# Edits to a minibinder against Csm2

The target was Csm2, a type III-A CRISPR-associated protein from Sutterellaceae; the sequence used may represent one domain. Its site was a helical surface with an exposed tyrosine, a methionine and small alanines, bordered by basic side chains.

Target sequence: MANNTTSYASSALPKISLESDSSELYADTAEEAARCCRSTKCNKQAQLRRFYDELVMWHEKVFNKQTAEEQEKCFRELLPFIQMMRAKAAYAQSRDLIDQNFRDLFNNLIREVKSPKTLHAAKLFFEAFLGFEKYFESLNKRN

Starting 76-residue minibinder: SEEEEKELERLLRKLDDYLGKLLMPAEGEEPDPNFDPEKYIRDLKKKVEKVPNPEIKKKFEEMEEVYEEIKEALSQ

Backbone model:
Amino acid sequence: MANNTTSYASSALPKISLESDSSELYADTAEEAARCCRSTKCNKQAQLRRFYDELVMWHEKVFNKQTAEEQEKCFRELLPFIQMMRAKAAYAQSRDLIDQNFRDLFNNLIREVKSPKTLHAAKLFFEAFLGFEKYFESLNKRN
Amino acid sequence: SEEEEKELERLLRKLDDYLGKLLMPAEGEEPDPNFDPEKYIRDLKKKVEKVPNPEIKKKFEEMEEVYEEIKEALSQ
Repeated sequence: MANNTTSYASSALPKISLESDSSELYADTAEEAARCCRSTKCNKQAQLRRFYDELVMWHEKVFNKQTAEEQEKCFRELLPFIQMMRAKAAYAQSRDLIDQNFRDLFNNLIREVKSPKTLHAAKLFFEAFLGFEKYFESLNKRN
Repeated sequence: SEEEEKELERLLRKLDDYLGKLLMPAEGEEPDPNFDPEKYIRDLKKKVEKVPNPEIKKKFEEMEEVYEEIKEALSQ
């Protein structure tokens, strides 16, 4: 991949299935997603981290509840605000802070958040994604 | 014309300001309650279509998508 000229369209992003919760999701899928979102003009780490920090905030509000039943109720109440992050991504794109690849990745990720379990998987996926993105960013500086 | 493009850019900034306040409310910076985003976007679309400027058209379409995402999230 890194040594080949590859054109990525939005539809070429890896498919995310948070229900599977497979180890591949947090490794191979996250790495491929990060590779698709490499950019020299936008998708800066600080900007992407703002989305991660908000996702973490919602995750903590849900998982600070003591029982699975309370977590599910809290999740259902917060779901519109979790989904509002998709609108915030569209707004960031309108400001040229992120590109279509990241916008599509993030939209697909957040649309898969349907329960406390998938909210937790989304947080872990995004954390892995940021790790790979930071690694790829360091490679750009060598060129 | 250059004057038409400047007017469209002003109208787009007004929409941008409304959407930003709607998405990221801060104390004392609430969105204008008299602003009708559906009507504003509909009217602005007609004006954008009359001016052949791809950068203005792209910016308008991006803001149109922002509003559609807001509506979708609120329907959850």

Structures and effects on binding were computed rather than measured, with each outcome reflecting how a predicted interface was rated.

Initially, binder D16 and L23 in helix 1 and loop residue M24 gathered around target Y91. Binder helix 3 ran across target M84, A90 and S94, with its glutamates facing arginines.

## V66T/Q76A

V66T/Q76A came out far behind the starting design in the prediction. Binder V66 in helix 3 had rested against target A90 and Y91, and terminal Q76 against target P80 and Q83. The mutant could not be placed reliably. Threonine's hydroxyl may have suited a nonpolar contact poorly, but shortening residue 76 could also have mattered.

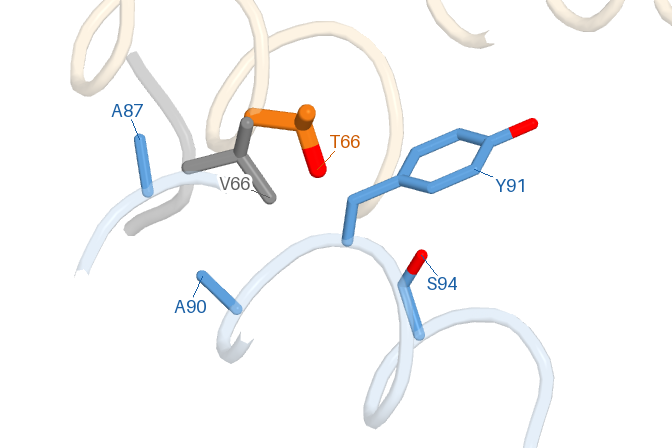
V66T beside target A87, A90, Y91 and S94, with the old side chain gray, the new one orange and target residues blue. Dashes in these pictures mark polar contacts in a single prediction; a bond that most other predictions lack is treated as absent in the text.

## M24F

With M24F, the modelled interface improved greatly, and this mutant became the running best. Methionine in the binder loop had touched only target Y91, whereas phenylalanine also reached K88. Its ring probably extended the nonpolar contact across the tyrosine and the lysine's hydrocarbon stem.

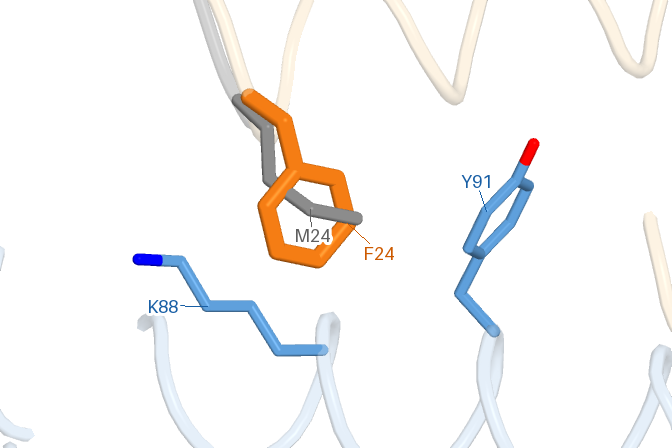
M24F beside target K88 and Y91.

## E5D/E27D

Predicted affinity increased with E5D/E27D, and both edits were carried forward. Neither binder position, 5 in helix 1 or 27 in the loop, held a lasting target contact before or after shortening. Binder K59 newly approached the similarly charged target R95. The contacts did not explain the gain.

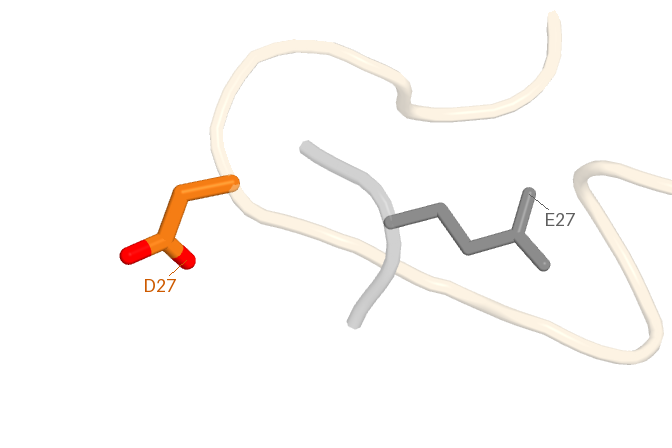
E27D, with the old binder overlaid on the new pose and no target residue near enough to draw.

## E69K/E72Q

E69K/E72Q was predicted to destabilize the complex severely. In the running best's helix 3, E69 formed salt bridges with target R86 and R103, and E72 with target R86 and R111. The mutant had no dependable binding arrangement. Reversing one charge and removing the other probably spoiled the match to this arginine cluster.

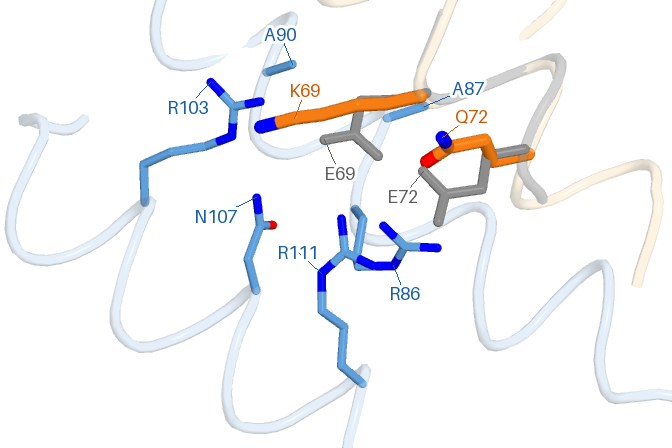
E69K/E72Q overlaid on the earlier pose, near target R86, R103, N107 and R111.

## D16Y/E69F

D16Y/E69F was a much poorer predicted binder than the running best. Binder D16 had hydrogen-bonded to target Y91 and paired with R95, while binder E69 had bridged target R86 and R103. The mutant's placement was uncertain. Neutral aromatics cannot form those salt bridges, and either replacement might have been responsible.

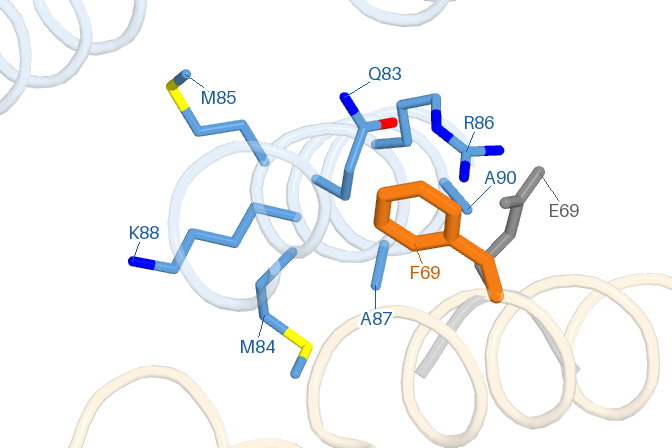
E69F overlaid on the earlier pose, near target Q83, R86, A87 and A90.

## L23F/E65W

The modelled interface deteriorated sharply with L23F/E65W. Binder L23 had nestled among target M84, A87, K88 and Y91, and binder E65 in helix 3 had paired with target R103. No trustworthy arrangement emerged. Crowding by the larger rings and loss of the salt bridge were both plausible causes.

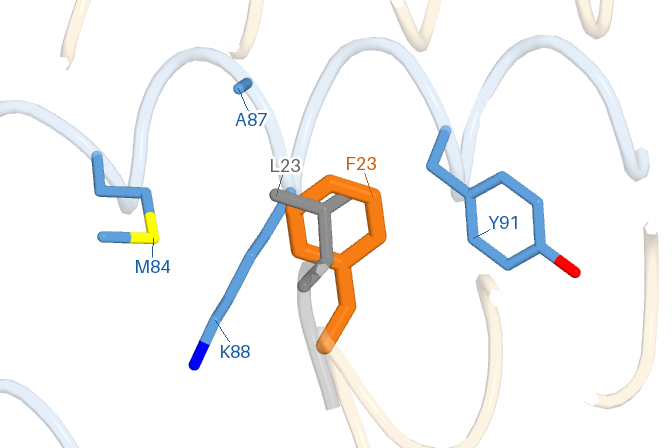
L23F among target M84, A87, K88 and Y91.

## G20L/E62Y

Predicted affinity decreased steeply with G20L/E62Y. In binder helix 1, G20 had only grazed target Y91, while leucine lay against it. In helix 3, tyrosine kept the contact of E62 with target S94. These contacts did not explain the loss, although added bulk may have disturbed the fit.

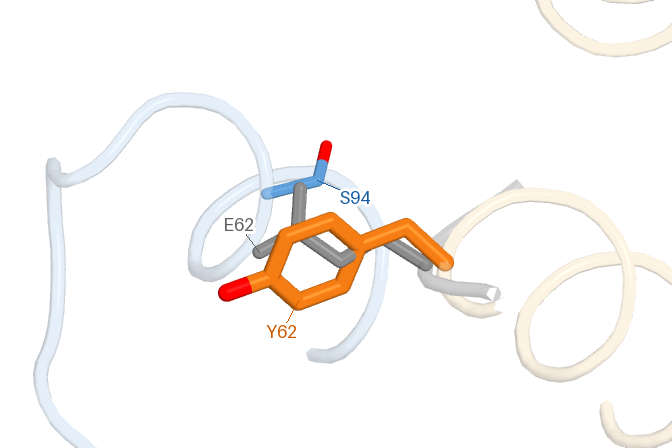
E62Y beside target S94.

## F24W/E65M

F24W/E65M fell well behind the running best in the prediction. Tryptophan in the binder loop still covered target K88 and Y91. Binder M65 still touched target R103 but could not keep the glutamate's salt bridge. The missing charge may have been costly, though the larger ring could have shared the blame.

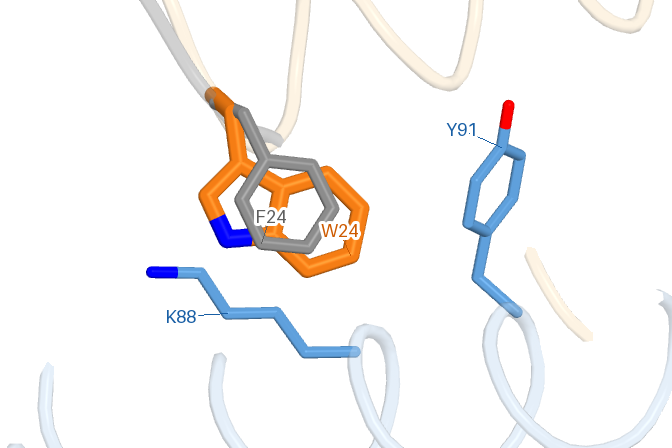
F24W beside target K88 and Y91.

## Y67D/L74E

Y67D/L74E was a better predicted binder and became the running best. Both edits lay in binder helix 3. Position 67 had no persistent target contact in either form, and E74 only brushed target M84, against which leucine had packed. Binder K59 also ceased to lie near target R95. Extra negative charge may have suited this basic site, although no new salt bridge appeared.

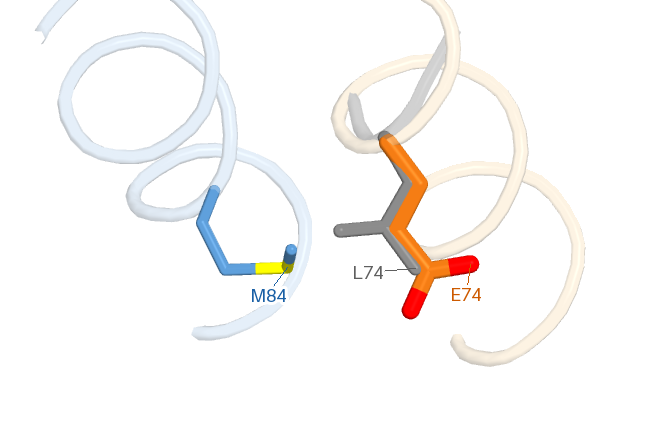
L74E beside target M84.

## M63V/E69R

M63V/E69R caused a large decrease in predicted affinity. In binder helix 3, M63 had only skimmed target Y91 and S94, whereas E69 had paired with target R86, R103 and R111 and hydrogen-bonded to N107. The mutant's position was unresolved. Repulsion among arginines seemed the likelier cause, though it was not tested alone.

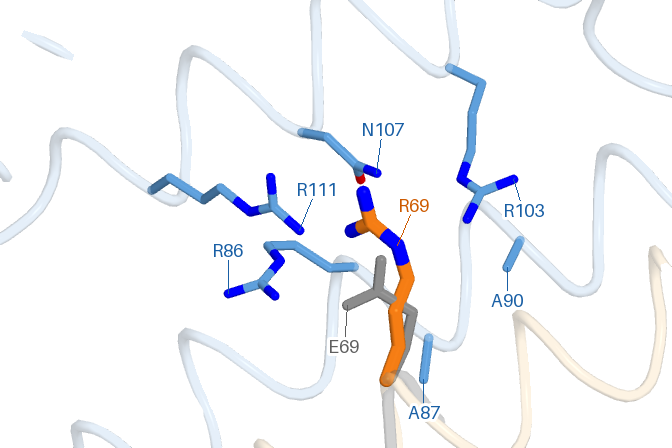
E69R overlaid on the earlier pose, near target R86, R103, N107 and R111.

## A73N/Q76Y

With A73N/Q76Y, the modelled interface deteriorated greatly. Near the end of binder helix 3, N73 kept alanine's contacts with target Q83 and M84, while binder Y76 kept glutamine's with target L79, P80 and Q83. Elsewhere, binder L19 settled against target Y91, but binder E69 lost its bridge to target R111 and binder E62 neared the acidic target D96. The larger side chains may have shifted the helix.

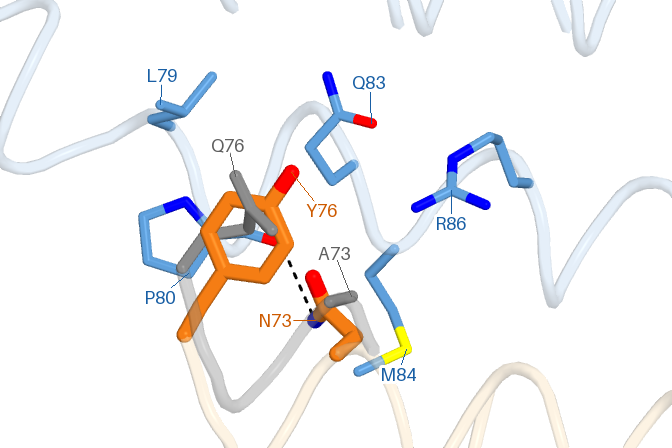
A73N/Q76Y beside target L79, P80, Q83, M84 and R86.

## L19F/E62Q

L19F/E62Q was predicted to stabilize the complex, and both edits joined the running best. In binder helix 1, phenylalanine lay against target Y91, which leucine had scarcely reached. Binder Q62 preserved the contact with target S94. Fuller packing around the tyrosine, removal of a charge that had sometimes approached target D96, or both could have helped.

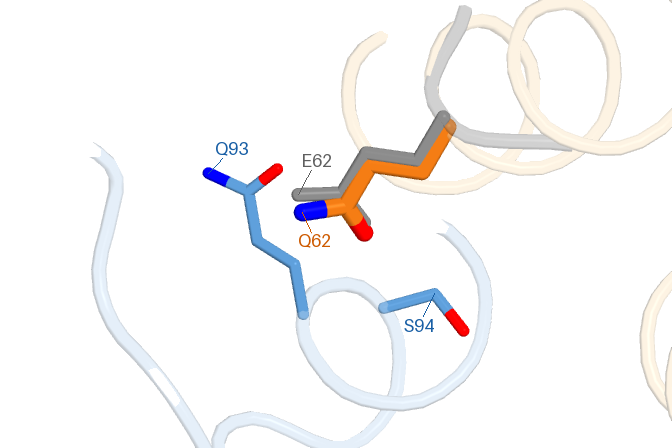
E62Q beside target Q93 and S94.

## D16L/L23V

D16L/L23V came out far behind in the prediction. Binder L16 still touched target Y91 and R95, but the aspartate's hydrogen bonds and salt bridge were gone. Binder V23 reached only target Y91, giving up M84, A87 and K88. Helix 1 thus lost both polar bonds and packing, either of which might have explained the result.

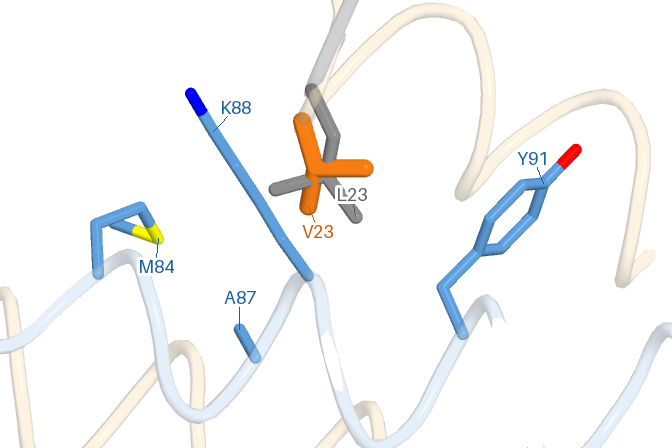
L23V near target M84, A87, K88 and Y91.

## F24L/K59D

Predicted affinity decreased markedly with F24L/K59D. Binder F24 had covered target K88 and Y91, and binder K59 in helix 3 had hydrogen-bonded to the backbone of target S94. The mutant could not be positioned with confidence. Aspartate's side chain cannot normally donate that bond, and leucine may have covered less surface.

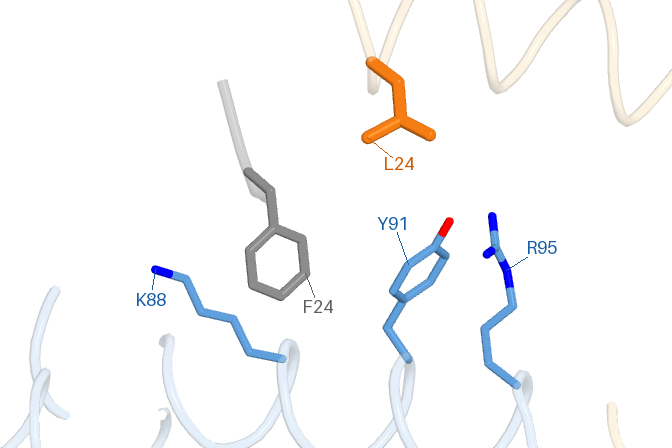
F24L overlaid on the earlier pose, near target K88, Y91 and R95.

## F24M

The reversion F24M left predicted affinity about unchanged, so the running best kept F24. Methionine now touched both target K88 and Y91, as phenylalanine did, although binder D16 lost its salt bridge to target R95. Since the original methionine had missed K88, reaching both residues may have mattered more than aromaticity, with the rest of the binder deciding whether methionine could do so.

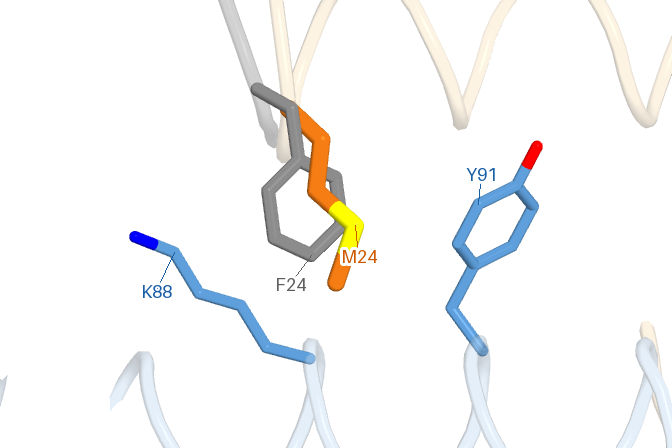
F24M beside target K88 and Y91.

## G20N/A73D

G20N/A73D was a far poorer predicted binder. Binder G20 had lightly touched target Y91, and binder A73 had sat against target Q83 and M84. No reliable complex emerged. Both positions may have lacked room for larger side chains, and burying aspartate against methionine could have added a penalty.

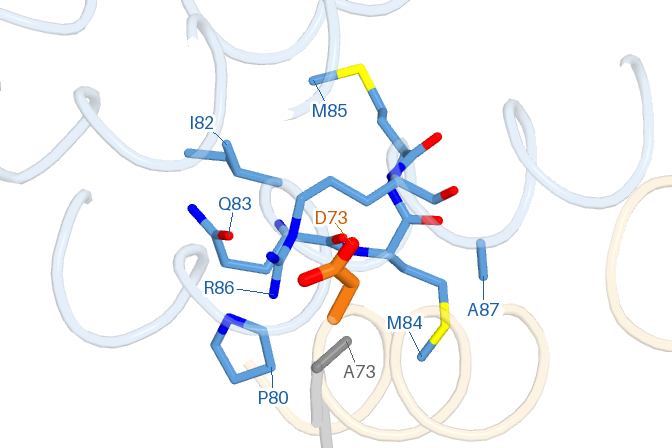
A73D overlaid on the earlier pose, near target P80, Q83, M84 and A87.

## E5D/L19F/M24F/E27D/E62Q/Y67D/L74E

The overall best design carried these edits and came out far ahead of the start in the prediction, with a confidently modelled interface.

Final sequence: SEEEDKELERLLRKLDDYFGKLLFPADGEEPDPNFDPEKYIRDLKKKVEKVPNPEIKKKFEQMEEVDEEIKEAESQ

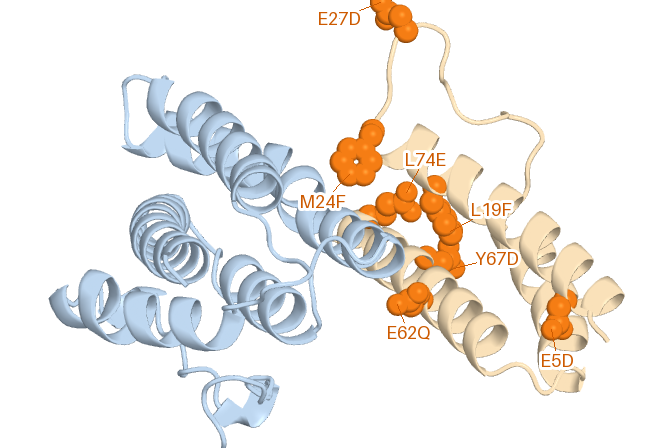
The final complex, with the target pale blue, the binder pale orange and side chains differing from the start as orange spheres.

## What Csm2 wanted from a binder

The predictions favored hydrophobic packing around target Y91, supplied by binder F19, L23, V66 and a residue 24 that also reached target K88: phenylalanine or, in the final background, methionine. Binder I70 and A73 covered target M84. Polar support came from binder D16, bonded to target Y91 and R95, and from binder K59 and Q62 at target S94. Acidic binder residues 65, 69 and 72 complemented target R86 and R103.

The predictions disfavored removing or reversing the charges at binder positions 16, 65, 69 and 72, resizing L23, and enlarging G20 or A73. Those changes all came in paired edits, so the individual preferences remained inferences. Overall, the models favored a close nonpolar fit around the target's tyrosine and methionine, flanked by carboxylates facing its arginines.